# Side-chain swaps in a minibinder against an NTF2 family protein

The target is a nuclear transport factor 2 (NTF2) family protein from Fibrobacter sp., possibly a single domain of it.

Target sequence: MSRTTQEVFDSHLLLTLDWDLQTDIETNYSPGCILLSSYGAFYGRKGIQNAFRILESQIPDADFLYKTKSVFGEIAFLEWQAESDDVYIDDGADTYLIREGKIIGQTIHYTLQKRQK

Starting binder, 64 residues: MDFYKLRRRTAKIDTEEEILEYIEYLKELLAALRGDPNATEEEIDDMELALRIAQIHYIEWFAQ

The two are predicted to dock like this:
């Protein structure tokens, strides 16, 4: 029995707050998923892992805040912020296409901003 | 090889000279890994990612 779009989205958000990327990817992402960002296209679960590792390296030890969460049909939408010691993001936005209990498509946009120190 | 540490080192780099030197260093490590018959596909993929992250850092903060 497949999970609903809401259930997948909620699971993904919970696991990313804990930065448990392996569990998130295994549980919530389709093997054939595609993520698009300003850095290009990322294919499959390895692609998702790479995209998250890029973000992780850009904002190490970040505190994440979810701002907007919206689900309708097969689509989920997230607005988020992230803060670390040297860098912050205040315009994070993702869209997810969720089908048959798995994320099959995602877009992500964010702008890195440097703190004065 | 600790690829996590290689990826995290990039975030601490504050000068154009240092990031360009680090990118060259990662290219050398990747070339050595590609020439190593014992290297796994995952090790090569992880080193390629570390290099990509450093190149993104250069573009984001210094290439302008």
């Amino acid at each position: 029995m497949s999970r609903t779009t809401q259930e997948v989205f909620d699971s993904h958000l919970l696991l990313t707050l804990d930065w448990d990327l392996q569990t998130d990817i295994e549980t919530n992402y389709s093997p054939g998923c595609i993520l698009l960002s300003s850095y290009g296209a990322f294919y499959g679960r390895k692609g998702i892992q790479n995209a998250f590792r890029i973000l992780e390296s850009q904002i190490p030890d970040a505190d994440f805040l979810y701002k907007t969460k919206s689900v309708f049909g097969e689509i989920a939408f997230l607005e988020w912020q992230a803060e670390s010691d040297d860098v912050y993001i205040d315009d994070g936005a993702d869209t997810y296409l969720i089908r048959e209990g798995k994320i099959i498509g995602q877009t992500i946009h964010y702008t890195l901003q440097k703190r004065q120190k | 090889m600790d690829f996590y540490k290689l990826r995290r080192r990039t975030a601490k780099i504050d000068t154009e000279e240092e990031i360009l030197e680090y990118i060259e260093y990662l290219k050398e490590l990747l070339a050595a890994l590609r020439g190593d018959p014992n290297a796994t596909e995952e090790e090569i993929d992880d080193m390629e990612l570390a290099l990509r992250i450093a190149q993104i850092h250069y573009i984001e903060w210094f290439a302008q």

The target's site combines a helical stretch, from Lys46 to Gln58, with loops bearing Tyr39, Pro60, Asp61 and Thr111 to Lys114. The binder meets it with helices 1 and 3. Every structure and outcome here is computed, with nothing measured.

Each trial alters the template, meaning the best design so far. Swaps always refer to binder residues.

## The end of helix 3 and its neighbours

Problem 1. Binder Tyr22 has no steady target contact, while Trp61 rests on the target's Leu112, Gln113 and Lys114. Would Y22F+W61F make predicted binding worse or better?

Solution. Much worse. Phe61 reaches the same residues and binder Asp14 gains a salt bridge to Lys114, but binder Arg7 leaves target Arg53. The smaller ring may cover the loop less well, though Y22F could also contribute.

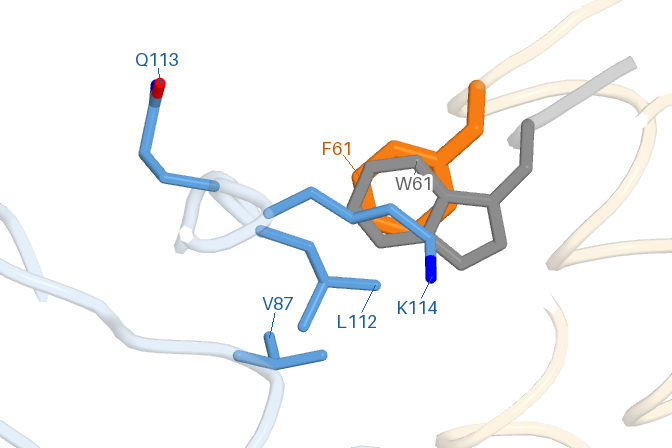
W61F beside target Leu112, Gln113 and Lys114, with the old side chain gray, the new one orange and the target's residues blue. Dashes in these pictures mark polar contacts in a single prediction; the description keeps to bonds found in a majority of the models.

Problem 2. Is modelled binding preserved, improved or reduced when W61M alone replaces that tryptophan?

Solution. Greatly reduced, and the binder cannot be placed reliably. Flexible methionine probably cannot replace the broad, flat indole.

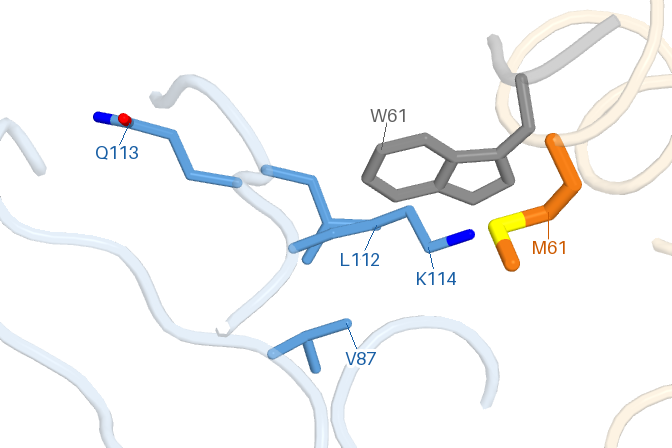
W61M beside target Leu112, Gln113 and Lys114.

Problem 3. Binder Glu60 lies against target Leu112. Where does E60M land relative to the template?

Solution. Far below it, with no dependable predicted pose. Despite the neighbouring leucine, this position may need a polar tip.

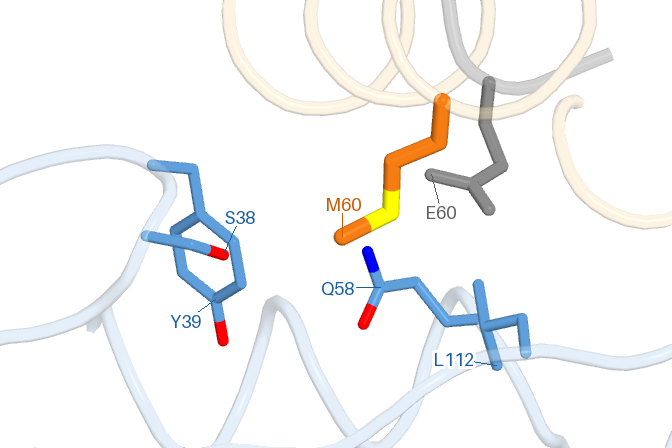
E60M near target Tyr39, Gln58 and Leu112.

## Across both binding helices

Problem 4. Binder Arg7 lies against target Arg53 and forms a salt bridge with Glu56. Binder Arg52 hydrogen-bonds to the target's Tyr39 backbone and touches Phe42. Does R7K+R52A reduce predicted binding?

Solution. Yes, sharply. The binder's placement becomes uncertain, so the contacts cannot say which lost arginine matters more.

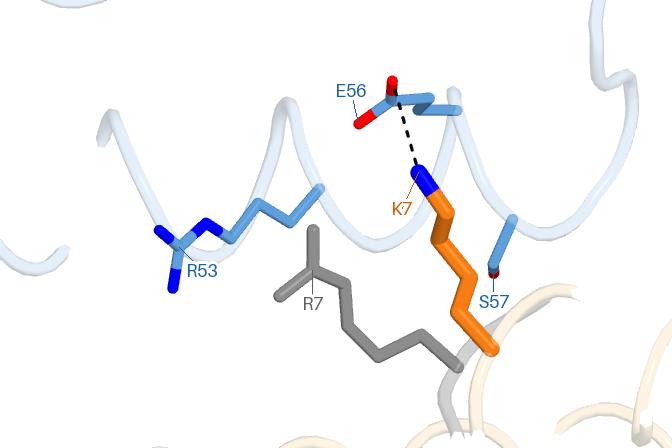
R7K near target Arg53, Glu56 and Ser57.

Problem 5. Binder Tyr4 grazes target Glu56, and Glu60 rests on Leu112. Is Y4K+E60R expected to bind more tightly or more loosely than the template?

Solution. More tightly, and it becomes the template. Lys4 forms a salt bridge with Glu56, and Arg60 hydrogen-bonds to the Leu112 backbone, which neither glutamate nor methionine can do as a side-chain donor. Either swap could account for the gain.

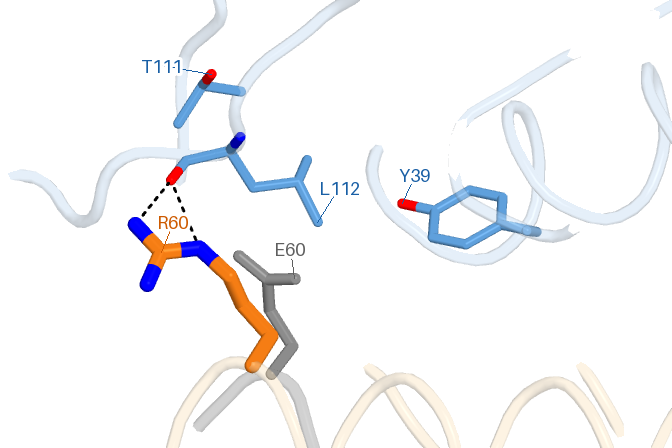
E60R near target Tyr39, Thr111 and Leu112.

Problem 6. Binder Ala11 sits on target Pro60, and Leu49 on Asn50, Arg53 and Ile54. What is the call on A11N+L49M: keep, cut or indifferent?

Solution. Cut; predicted binding worsens greatly. Met49 keeps the same neighbours, while Asn11 only brushes Ser57, Gln58 and Pro60. A polar amide may suit the proline poorly, but the swaps are not separated.

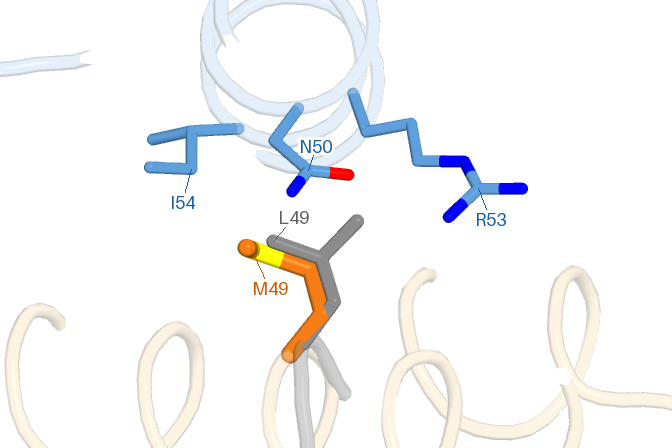
L49M against target Asn50, Arg53 and Ile54.

Problem 7. Binder Arg52 contacts target Tyr39 and Phe42, and Ile56 contacts Tyr39 and Ile54. Would R52T+I56V make modelled binding worse or better?

Solution. Far worse. Thr52 scarcely reaches Ile54, and Val56 keeps only Tyr39. Helix 1 also loses its contacts with target Pro60 and Asp61. Two shorter side chains probably leave this hydrophobic patch underfilled.

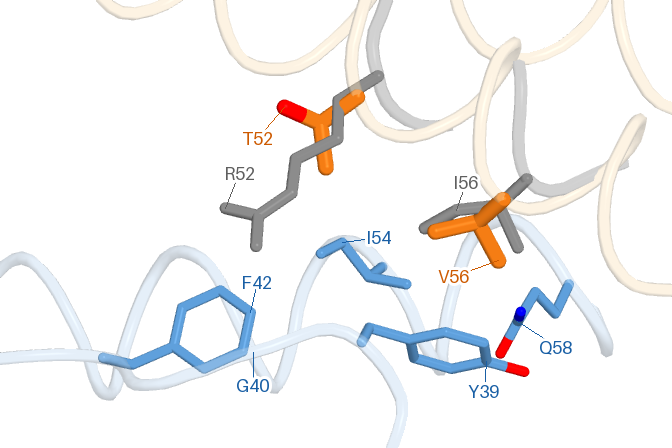
R52T+I56V near target Tyr39, Phe42 and Ile54.

## The target's helical face and flanking loops

Problem 8. Binder Arg7 touches target Arg53, Glu56 and Ser57, and Asp45 touches Lys46. Is predicted binding preserved, improved or reduced by R7K+D45E?

Solution. Heavily reduced, although Glu45 gains a salt bridge to Lys46. Lys7 keeps Glu56 and Ser57 but leaves Arg53, which binder Phe3 now touches. That lost arginine contact is a plausible cause.

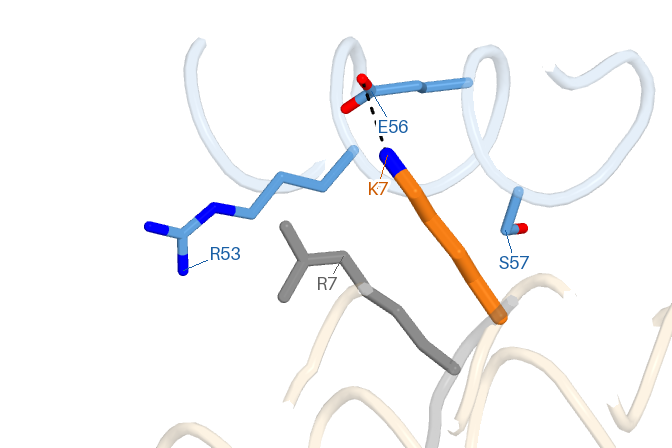
R7K near target Arg53, Glu56 and Ser57.

Problem 9. D45N neutralizes the binder's aspartate beside target Lys46. Where does it land relative to the template?

Solution. Below it in the prediction. Asn45 still touches Lys46, suggesting that the negative charge matters beyond the contact itself.

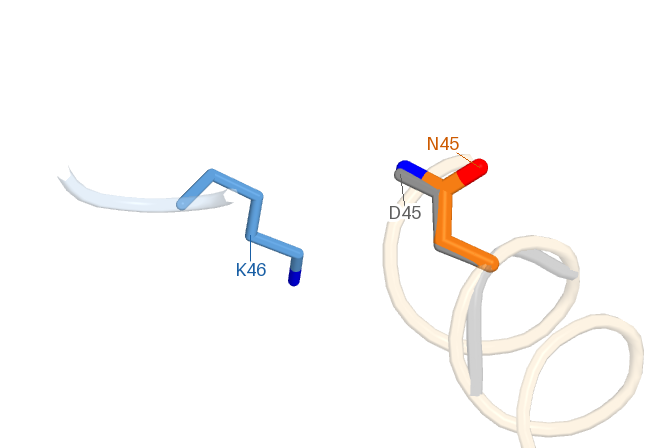
D45N beside target Lys46.

Problem 10. Binder Arg8 touches target Ser57 and pairs with Asp61, while Trp61 covers Leu112 to Lys114. Does R8Y+W61Y reduce computed binding?

Solution. Yes. Tyr8 hydrogen-bonds to Glu56 and touches Ser57 but gives up the salt bridge. Tyr61 retains only Lys114. Either loss could outweigh the new contacts.

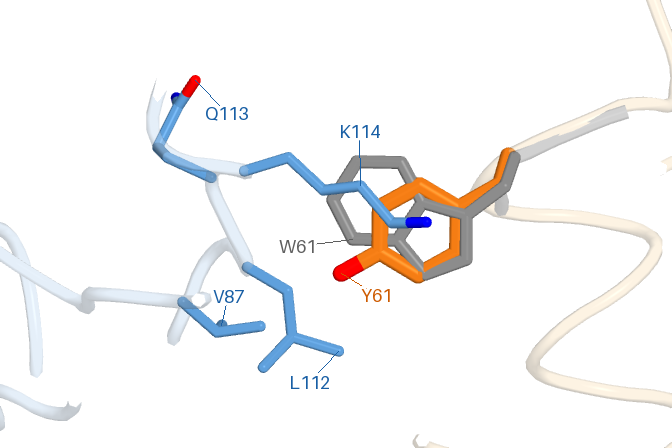
W61Y beside target Leu112, Gln113 and Lys114.

Problem 11. Binder Arg7 contacts target Arg53, Glu56 and Ser57. With R7K alone, is binding predicted to be tighter or looser?

Solution. Much looser. Lys7 keeps just the Glu56 salt bridge, and helix 1 loses Pro60 and Asp61. Charge alone seems insufficient. Arginines can stack their flat guanidinium groups despite like charges, which may be what lysine cannot reproduce.

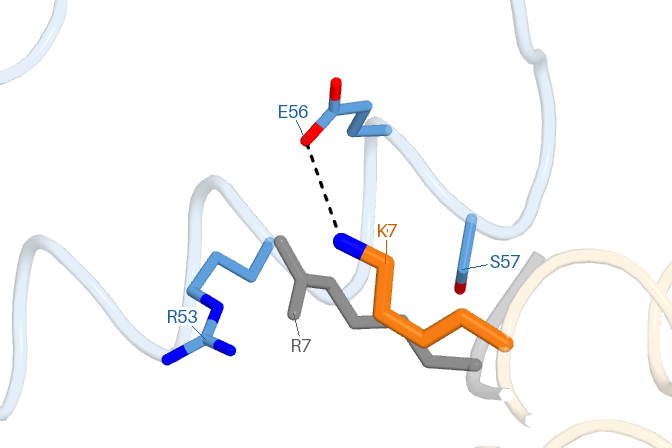
R7K near target Arg53, Glu56 and Ser57.

Problem 12. Binder Arg7 and Leu49 both touch target Arg53, and Leu49 also meets Asn50 and Ile54. Is R7Q+L49Y a keep, a cut or indifferent?

Solution. Cut; predicted binding falls steeply, and no trustworthy pose emerges. Glutamine lacks the guanidinium and tyrosine may crowd the helix, but neither explanation can be checked here.

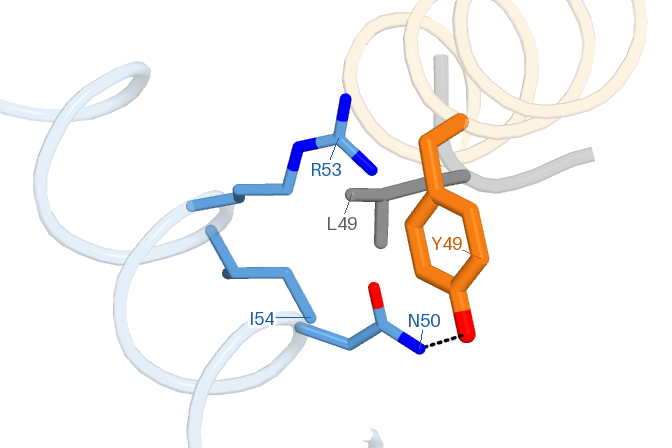
L49Y near target Asn50, Arg53 and Ile54.

Problem 13. Binder Glu42 has no lasting target contact, and Arg52 meets the target's Tyr39 backbone and Phe42. Would E42D+R52F make predicted binding worse or better?

Solution. Better, and both swaps enter the template. Phe52 settles on Tyr39 and Ile54, while binder Ile56 gives up Ile54. Asp42 only skims Lys46. An aromatic ring filling the hydrophobic patch is the likelier explanation, though it is not tested alone.

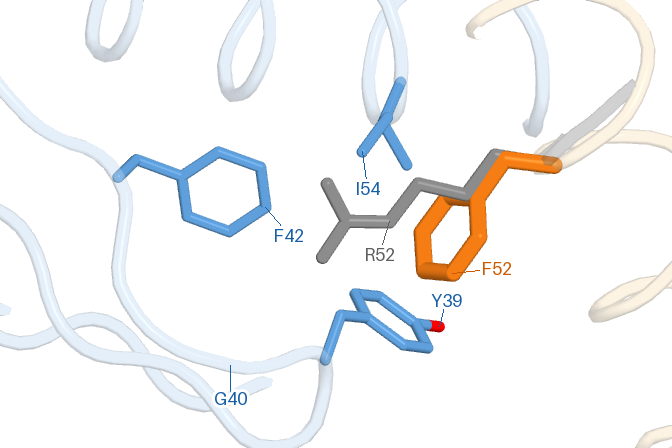
R52F near target Tyr39, Phe42 and Ile54.

Problem 14. In this template, binder Arg7 lies on target Arg53 and Ser57 without a Glu56 salt bridge. Is modelled binding preserved, improved or reduced by R7K?

Solution. Greatly reduced. Lys7 pairs with Glu56 and keeps Ser57, but loses Arg53, and binder Arg8 loses Glu56. Binder Phe3 again touches Arg53, apparently without making up for the arginine.

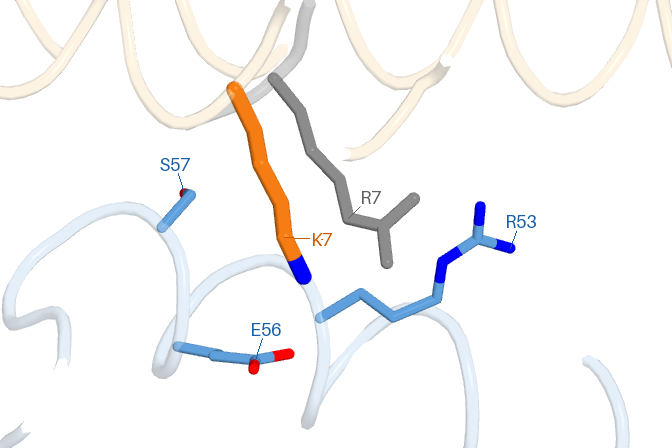
R7K near target Arg53, Glu56 and Ser57.

Problem 15. Binder Gly35 has no steady target contact, and Asp45 now only grazes Lys46. Where does G35A+D45E land relative to the template?

Solution. About on par in the prediction, so the template stays. Ala35 makes no steady contact, and Glu45 also just grazes Lys46. Either acid may serve at this edge.

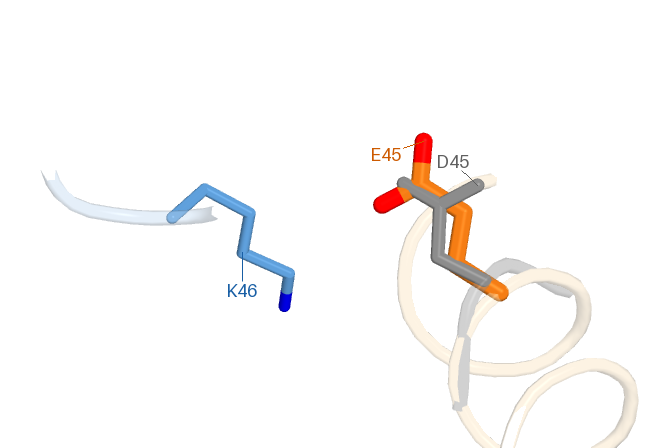
D45E beside target Lys46.

Problem 16. Binder Thr10, in helix 1, makes no consistent target contact. Does T10S reduce predicted binding?

Solution. No, it increases it, and the swap is kept. Ser10 has no steady contact either, while target Pro60 now meets binder Arg8 instead of Ala11. Helix 1 may settle differently, but the contacts do not clearly explain the gain.

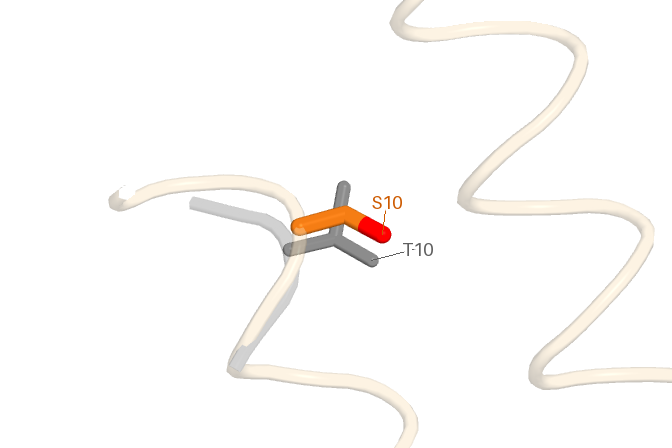
T10S, with no target residue close enough to be drawn.

## The whole interface

The best design carries Y4K+T10S+E42D+R52F+E60R. It is predicted to bind far better than the start, with a confidently modelled interface.

Final binder: MDFKKLRRRSAKIDTEEEILEYIEYLKELLAALRGDPNATEDEIDDMELALFIAQIHYIRWFAQ

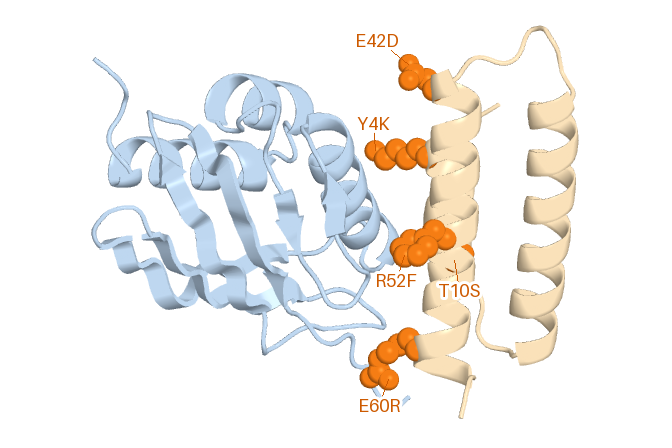
The final complex, with the target pale blue, the binder pale orange and side chains that differ from the start as orange spheres.

On binder helix 1, the predictions favor Arg7 against target Arg53 and Ser57, and Arg8 pairing with Glu56 and Asp61. Just beyond it, Asp14 pairs with Lys114.

On helix 3, they favor an acid at 45 near target Lys46, with Asp46 pairing with Arg53. A hydrophobic row of Leu49, Phe52, Ile53 and Ile56 covers target Ile54 and Tyr39. Arg60 then donates a hydrogen bond to the Leu112 backbone, and Trp61 spans Leu112 to Lys114.

The clearest things to avoid are lysine at 7, methionine at 60 or 61, and neutral asparagine at 45, each unfavorable in the predictions on its own. Smaller rings at 61, shorter side chains at 52 and 56, and replacements at 8, 11 or 49 also fare poorly, though that evidence comes only from paired swaps.